# Substitutions in a nanobody against a Flavobacterium four-helix bundle protein

The target is a four-helix bundle protein from Flavobacterium.

Target sequence: MKITLKINADSISAVNKLTHQIVYNSSPDKEVKLVQSICFDLAKKFQKAHQNSIENNNLFNSSKKQTINLKYHEAYALEKMIMLLIQSVNDDLARNSLNKIKDFINQKIA

Starting nanobody (VHH), numbered sequentially along the chain: QVQLVESGGGSVQAGGSLRLSCAASGSDLSGAVMGWYRQAPGKQRELVAAISGYGITQYADFVKGRFTISRDNAKNTVYLQMNSLKPEDTAVYYCKALENGPLDSDYDYEYWGQGTQVTVSS

In silico complex, binder last:
């Protein structure tokens, strides 16, 4: 099962920050540990997408959407990561983007 | 429908300042990339400055610290403060916005204003 996201540089940056944050969190919860283990690979995917967005020569070009393909377990982990960390996101635009991604994934994998 | 309306252009002497405004209507563009291009007669339209929804700014090399882009999301407006103007800055200045489409779509929406003339005399 493949879930496809078409997201801009700002959304990629918001996800990339969370994937780096989740991999350093300590938790005794088995579900959180499962999410963290998947997020190590997910972080590489979003780090690459983030790097692509900052290597462009024009903000208008770099803000066009990129395609991010997720396997089922990656989409599950991304949704759970957003749910776990959304309260730590202070920027309203970032929070809105992350909630849209969470809701989109939930609809696709439910 | 989204509309972009520029204002604040005009004529100034070299070394002077102008402040351009671009007011957007028809959609909340607070998450959009917004910015300014310019076109002198017989030349291609070129990027001057841009600002992302998160406030990341970019300037063309010829700006060299003379211009500052900013946005006021409550007014759905982007500004270009132009200082130390030179005759080579004479051009029509166009506002641009890029609004992203849905998460399952490849489409993004580009919008352009009608332009405002900036003329800098020696």
């Amino acid at each position: 099962m493949k879930i496809t996201l078409k997201i801009n540089a700002d959304s990629i940056s918001a996800v990339n920050k969370l994937t780096h944050q989740i991999v350093y969190n300590s938790s005794p919860d088995k579900e959180v540990k499962l999410v963290q283990s998947i997020c190590f690979d997910l972080a590489k995917k979003f780090q690459k997408a983030h790097q692509n967005s900052i290597e462009n020569n024009n903000l208008f070009n770099s803000s066009k959407k990129q395609t991010i393909n997720l396997k089922y377990h990656e989409a599950y982990a991304l949704e759970k990561m957003i749910m776990l960390l959304i309260q730590s996101v202070n920027d309203d635009l970032a929070r809105n983007s992350l909630n849209k991604i969470k809701d989109f994934i939930n609809q696709k994998i439910a | 429908q989204v509309q972009l309306v520029e204002s604040g252009g005009g004529s100034v002497q070299a070394g002077g300042s102008l402040r351009l405004s671009c007011a957007a209507s028809g959609s909340d563009l607070s998450g959009a990339v917004m910015g300014w291009y310019r076109q002198a007669p017989g030349k291609q339209r070129e990027l001057v400055a841009a600002i992302s929804g998160y406030g990341i700014t970019q300037y063309a090399d010829f700006v060299k610290g003379r211009f500052t882009i900013s946005r006021d999301n409550a007014k759905n407006t982007v500004y270009l403060q132009m200082n130390s103007l030179k005759p080579e800055d004479t051009a029509v200045y166009y506002c641009k916005a890029l609004e992203n489409g849905p998460l399952d779509s490849d489409y993004d929406y580009e919008y352009w204003g009608q332009g405002t003339q900036v003329t800098v005399s020696s």

All structures and binding effects here are computed, not measured.

## Step 1: Y54S+P102F

Predicted binding goes down with Y54S+P102F, so the starting design remains the template, the best design so far. In it, Tyr54 in CDR2 rests against target Asp10, Leu93 and Ala94 and hydrogen-bonds to the Asp10 backbone, while the backbone of Pro102 in CDR3 bonds to target Lys65. The variant cannot be placed reliably on the target, and neither substitution can be blamed alone.

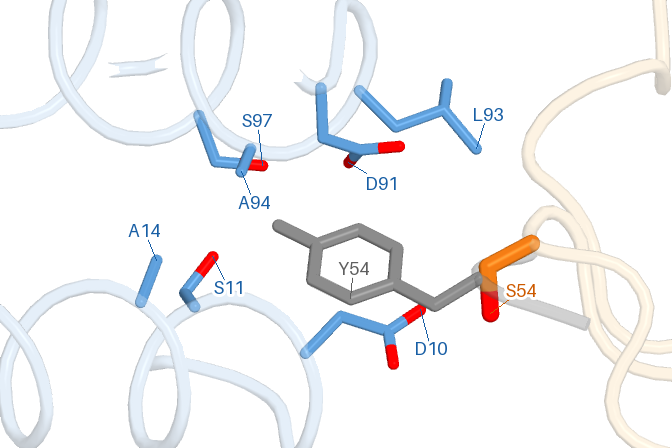
Y54S near target Asp10, Leu93 and Ala94, with the old side chain gray, the new one orange and target residues blue. Throughout, dashed lines are the polar contacts of just the one model drawn; the text goes by what most predictions agree on, which may be fewer bonds.

## Step 2: G101I

If G101I is introduced, binding is expected to weaken sharply. The template's Gly101 hydrogen-bonds through its backbone to target Lys65, and no dependable complex emerges with isoleucine. The loop may need glycine's small size or backbone freedom here.

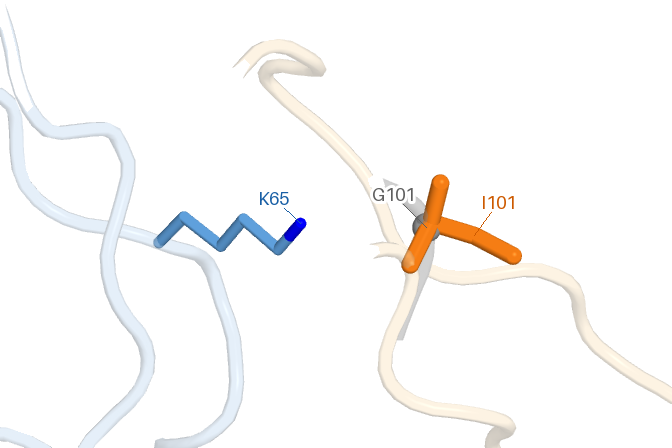
G101I beside target Lys65.

## Step 3: G31T+S105D

For G31T+S105D, modelled binding is weaker than the template's. Binder Gly31 only grazes target Asp10 and Leu93, whereas the backbone of binder Ser105 bonds to target Lys65. The variant's placement is uncertain. An extra carboxylate between the binder's Asp104 and Asp106 could unsettle the loop, but the threonine may also contribute.

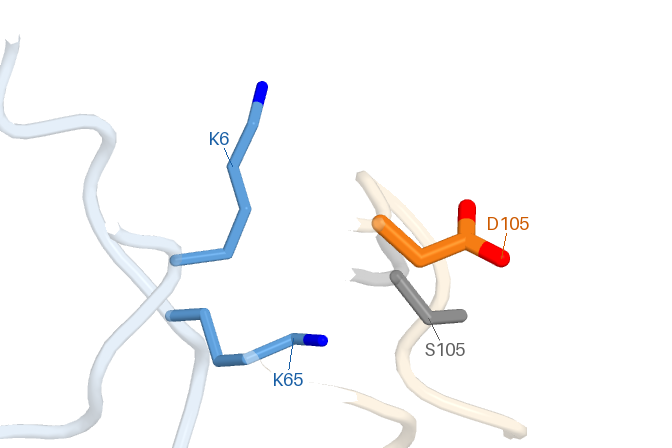
S105D with target Lys6 and Lys65.

## Step 4: L103M

After L103M, the binder shows a predicted gain in affinity, and this variant becomes the template. Leu103 pairs its backbone with that of target Lys6 and lies against target Ile101 and Phe104. Methionine keeps all of this and also reaches target Ile7 and Lys100.

Its flexible, unbranched chain probably fits the largely nonpolar surface between strand and helix more fully. The gain comes even though binder Tyr54 loses its bond to target Asp10 and its contact with Ala94.

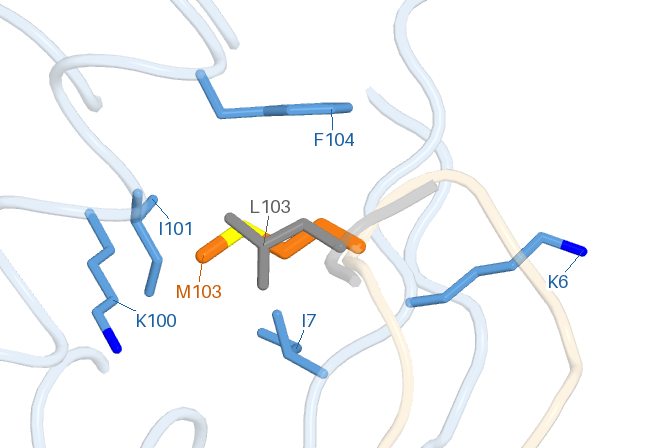
L103M among target Lys6, Ile7, Lys100, Ile101 and Phe104.

## Step 5: Q58E+L98A

The computed call on Q58E+L98A is worse. At binder position 58, glutamate still touches target Asn58 and Leu59 and bonds to the Leu59 backbone, but loses glutamine's bond to the Asn57 backbone, plausibly because it lacks a hydrogen-bond donor. Binder Leu98 spans target Phe60, Ser63 and Lys64, while alanine reaches only Phe60. CDR3 also rearranges its bonds around target Asn8 and Lys65. Either substitution could account for the loss.

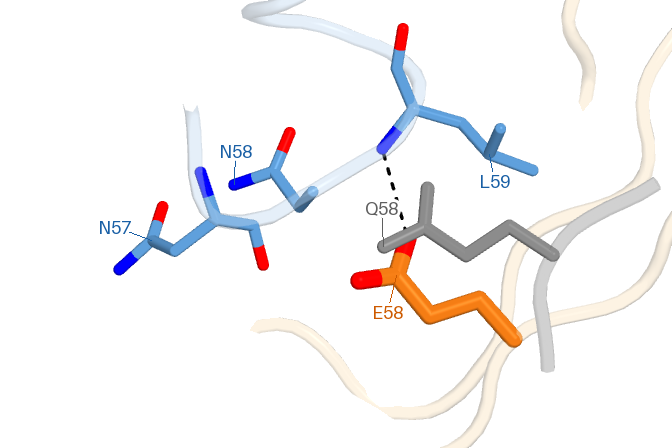
Q58E beside target Asn57, Asn58 and Leu59.

## Step 6: M103I

The M103I variant is predicted to bind less tightly than the template. Isoleucine retains the backbone pairing with target Lys6 and the contacts with Ile7, Ile101 and Phe104, but trades target Lys100 for Leu5. Binder Tyr54 gains a bond to the target Ala94 backbone. Since leucine also falls short of Lys100, methionine's combination of reach and flexibility seems to matter beyond hydrophobicity alone.

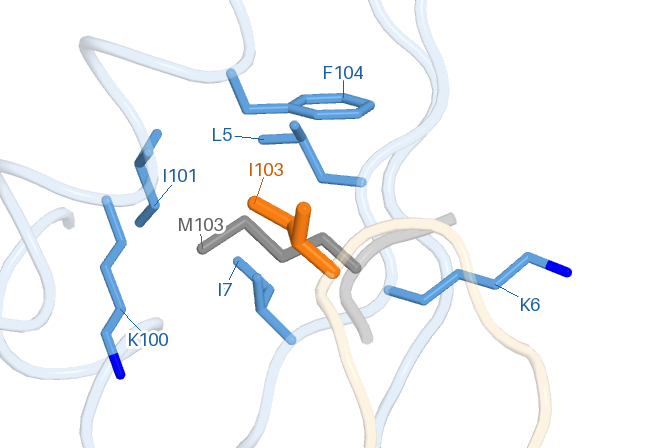
M103I among target Leu5, Ile7, Lys100, Ile101 and Phe104.

## Step 7: G35F+D108Q

With G35F+D108Q, predicted binding goes down. Binder Asp108 forms a salt bridge with target Lys65 and bonds to its backbone. Neutral glutamine merely touches that lysine and bonds to the target Ser63 backbone instead.

Binder Phe35 meets target Phe60, which glycine hardly reaches, but the binder's Val33, Lys96 and Leu98 all lose that ring. Both crowding and the missing charge are plausible causes, and a new salt bridge from binder Asp104 to target Lys108 does not compensate.

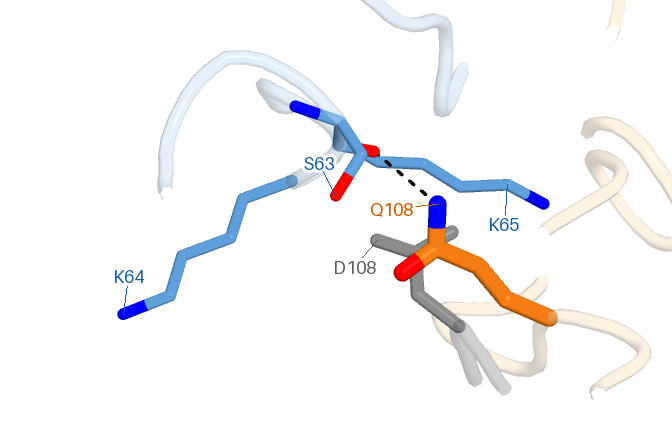
D108Q with target Ser63, Lys64 and Lys65.

## Step 8: P102Y+D106Y

If P102Y+D106Y is introduced, binding is expected to weaken greatly. In the template, the Pro102 backbone bonds to target Lys65 and Asp106 forms a salt bridge with target Lys6. The variant has no trustworthy bound arrangement, but tyrosines supply neither proline's rigidity nor aspartate's charge, and either loss could matter.

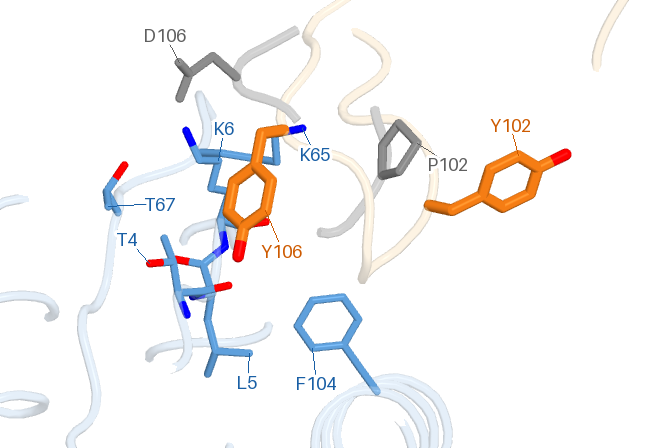
P102Y+D106Y laid onto the earlier design's pose, near target Lys6, Lys65 and Phe104.

## Step 9: M34V

Modelled binding of the M34V variant is on par with the template, which keeps Met34. Both side chains only brush target Phe60, so there appears to be little at stake for the interface.

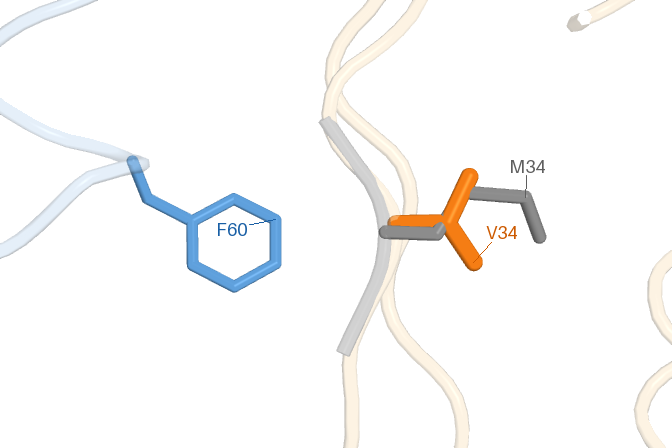
M34V near target Phe60.

## Step 10: Y54H+M103D

After Y54H+M103D, the binder shows a large predicted loss in affinity. The template's Tyr54 touches only target Leu93, while Met103 sits among target Ile7, Lys100, Ile101 and Phe104. The new contacts cannot be assigned with confidence. Burying a carboxylate in that mostly nonpolar site is the likelier cost, although the histidine is not tested separately.

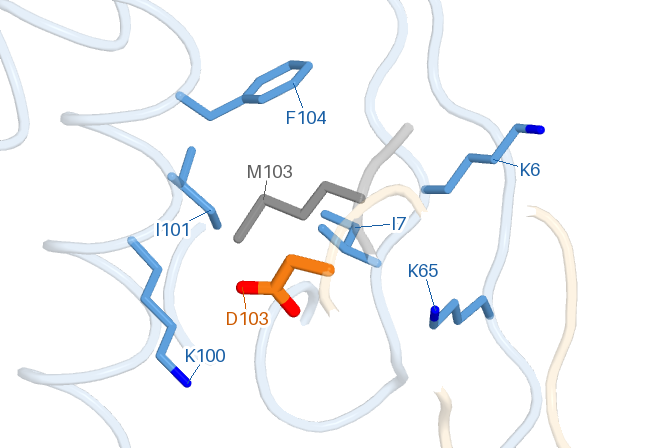
M103D among target Ile7, Lys100, Ile101 and Phe104.

## Step 11: I51W+D108G

For I51W+D108G, the computed call is far worse. Binder Ile51 scarcely meets target Leu59, whereas Asp108 touches target Lys64 and holds target Lys65 by charge and hydrogen bonding. No convincing complex is found for the variant. Glycine cannot make the salt bridge, and bulky tryptophan might also disturb the nanobody's own fold.

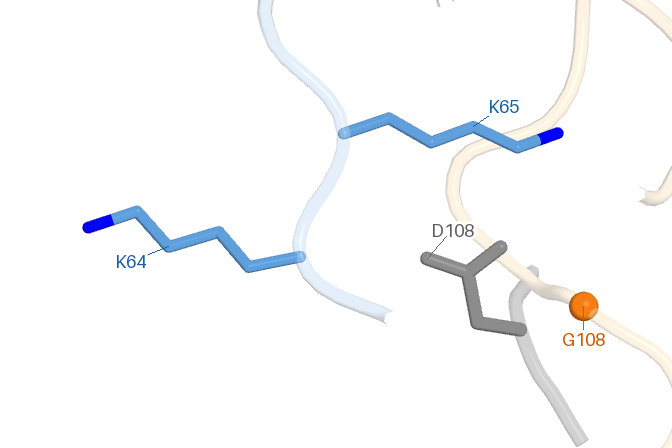
D108G beside target Lys64 and Lys65.

## Step 12: S52N+Y107E

The S52N+Y107E variant is predicted to bind more tightly, and both substitutions join Met103 in the template. The contacts do not explain the gain. Binder Asn52 skims target Leu59, as serine does, and now Asp10 as well, while Glu107 keeps tyrosine's backbone bond to target Lys65. Extra negative charge near the target's lysines may help, but neither substitution is isolated.

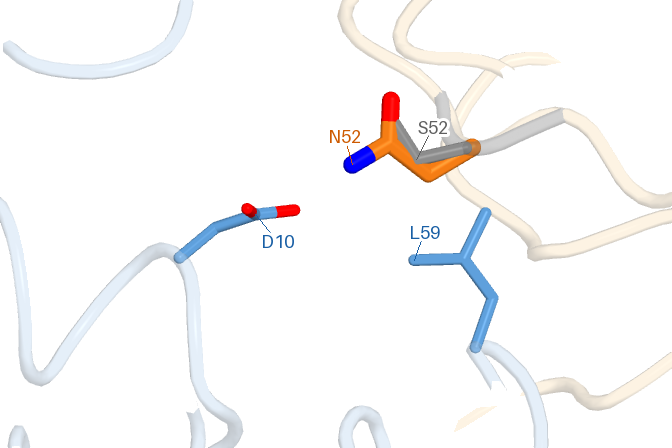
S52N near target Asp10 and Leu59.

## Step 13: Y54S

With Y54S alone, predicted binding stays about level, and the template is unchanged. Here Tyr54 lies against target Asp10 and Leu93 and bonds to the Ala94 backbone, while serine makes only glancing contact. The ring therefore seems dispensable. That points toward P102F as the cost in step 1, though the template has changed since.

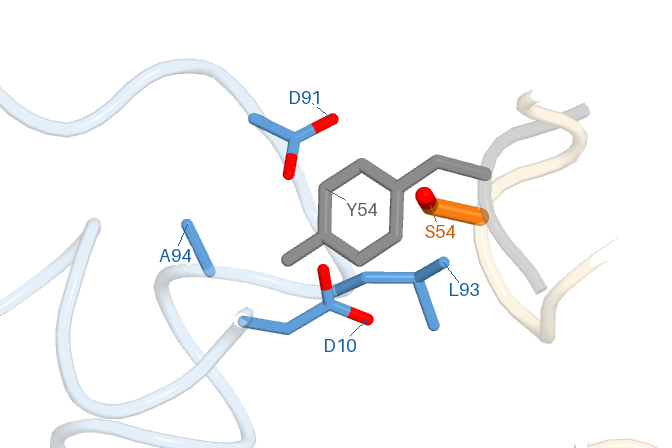
Y54S with target Asp10, Asp91, Leu93 and Ala94.

## Step 14: M103F+D104G

If M103F+D104G is introduced, binding is expected to fall steeply. Phenylalanine lies against the same target residues as methionine but loses the backbone pairing with target Lys6, and Gly104 gives up most of aspartate's contact with target Phe104. Target Lys65 also loses its contact with binder Asn100, its bond to Glu107 and its salt bridge with Asp108. A rigid ring, a looser backbone or both may shift CDR3 out of position.

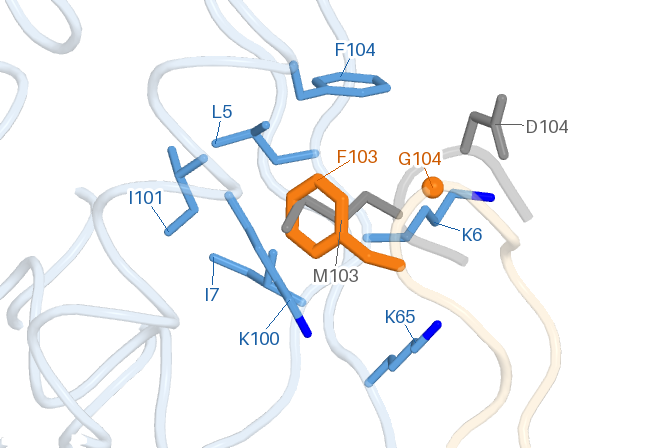
M103F+D104G with target Lys6, Ile7, Lys65 and Phe104.

## Step 15: I56M+D108E

For I56M+D108E, modelled binding is far weaker than the template's. Binder Met56 makes fuller contact with target Leu59 than isoleucine does. Glu108, however, leaves target Lys65 for Lys64, giving up aspartate's salt bridge and hydrogen bond, while binder Leu98 and Glu110 lose their hold on Lys64. This suggests that length matters as well as charge at position 108, although Met56 may share the blame.

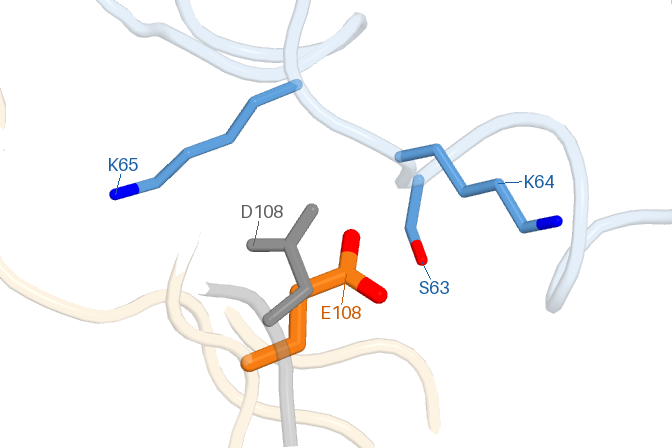
D108E with target Ser63, Lys64 and Lys65.

## Step 16: V33T+Y54G

After V33T+Y54G, the binder shows a predicted gain in affinity, and the template takes both substitutions. Thr33 keeps valine's contacts with target Leu59 and Phe60 and adds a hydrogen bond to target Ser63, as suits a similar shape bearing a hydroxyl. Gly54 exchanges tyrosine's contacts for a backbone bond to target Asp10. Either new bond, or both, may underlie the gain.

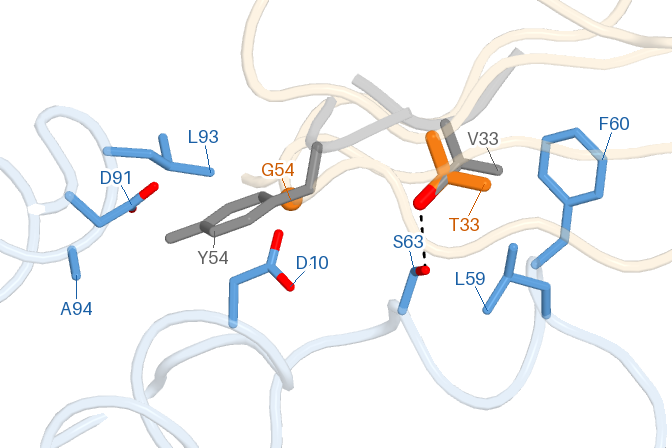
V33T+Y54G with target Asp10, Leu59, Phe60 and Ser63.

## Step 17: G53I+K96W

The computed call on G53I+K96W is worse. Binder Ile53 settles against target Leu93, which glycine only approaches, and Trp96 takes over lysine's contact with target Phe60. However, binder Thr33 and Leu98 lose Phe60, and Gly54 loses its bond to target Asp10. Bulk at either site seems to displace useful neighbors.

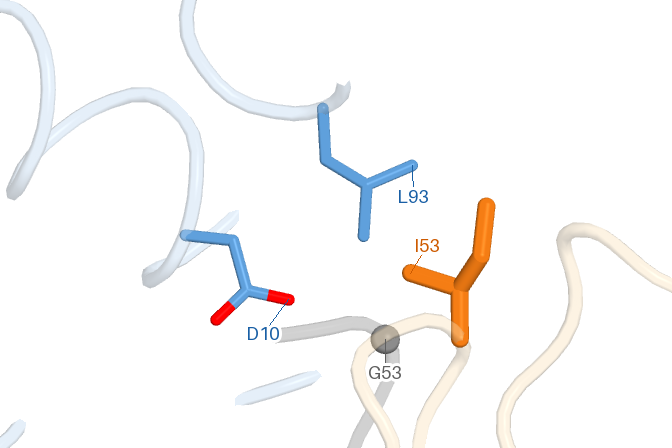
G53I near target Asp10 and Leu93.

## Step 18: K96Y

The K96Y variant is predicted to bind about as tightly as the template, so Lys96 stays. Tyrosine touches target Phe60 as lysine does, while binder Leu98 loses that contact. The exchange looks roughly even, suggesting that a positive charge is not essential here.

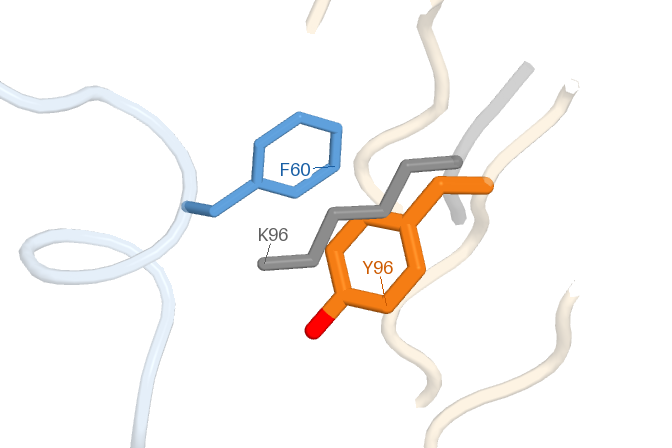
K96Y beside target Phe60.

## The resulting design: V33T+S52N+Y54G+L103M+Y107E

The best design combines steps 4, 12 and 16. It is predicted to bind far better than the starting nanobody, with moderate confidence in the modelled interface.

Final sequence: QVQLVESGGGSVQAGGSLRLSCAASGSDLSGATMGWYRQAPGKQRELVAAINGGGITQYADFVKGRFTISRDNAKNTVYLQMNSLKPEDTAVYYCKALENGPMDSDEDYEYWGQGTQVTVSS

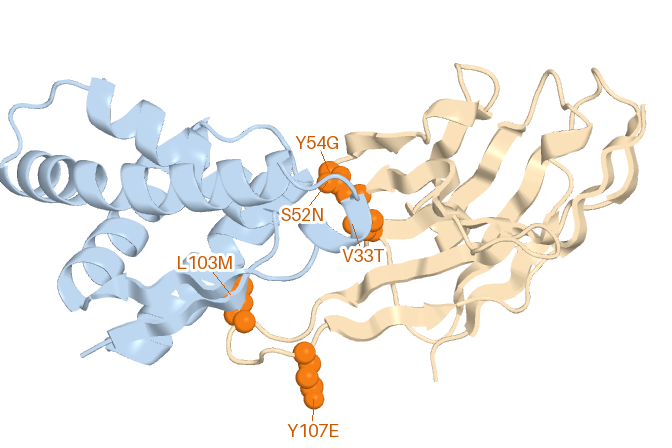
The whole final complex, with the target pale blue, the binder pale orange and side chains that differ from the start as orange spheres.

## What the predictions favor

The predictions favor a CDR3 that pairs with the backbone of target Lys6 and surrounds target Lys65. At binder position 103, flexible, nonpolar methionine fares best of the residues tried. Aspartates at 106 and 108 supply the salt bridges to those lysines, while the backbones of binder Gly101, Pro102, Ser105 and Glu107 bond to Lys65.

Around target Leu59 and Phe60, they favor a close fit shared among binder Thr33, Tyr37, Leu47, Ala50, Gln58, Lys96 and Leu98, with nonpolar contact at the center and hydrogen bonds at the rim. Near target Asp10, compact residues suffice: binder Asn52 and the Gly54 backbone both bond to it in the final model. Valine at binder position 34 and tyrosine at 96 are tolerated without benefit.

The clearest substitutions to avoid are isoleucine at binder positions 101 and 103. Paired substitutions also argue, less directly, against a charge or ring at 103, against replacing Pro102, Asp106 or Asp108 (even with glutamate at 108), and against bulk that pushes several binder residues away from target Phe60.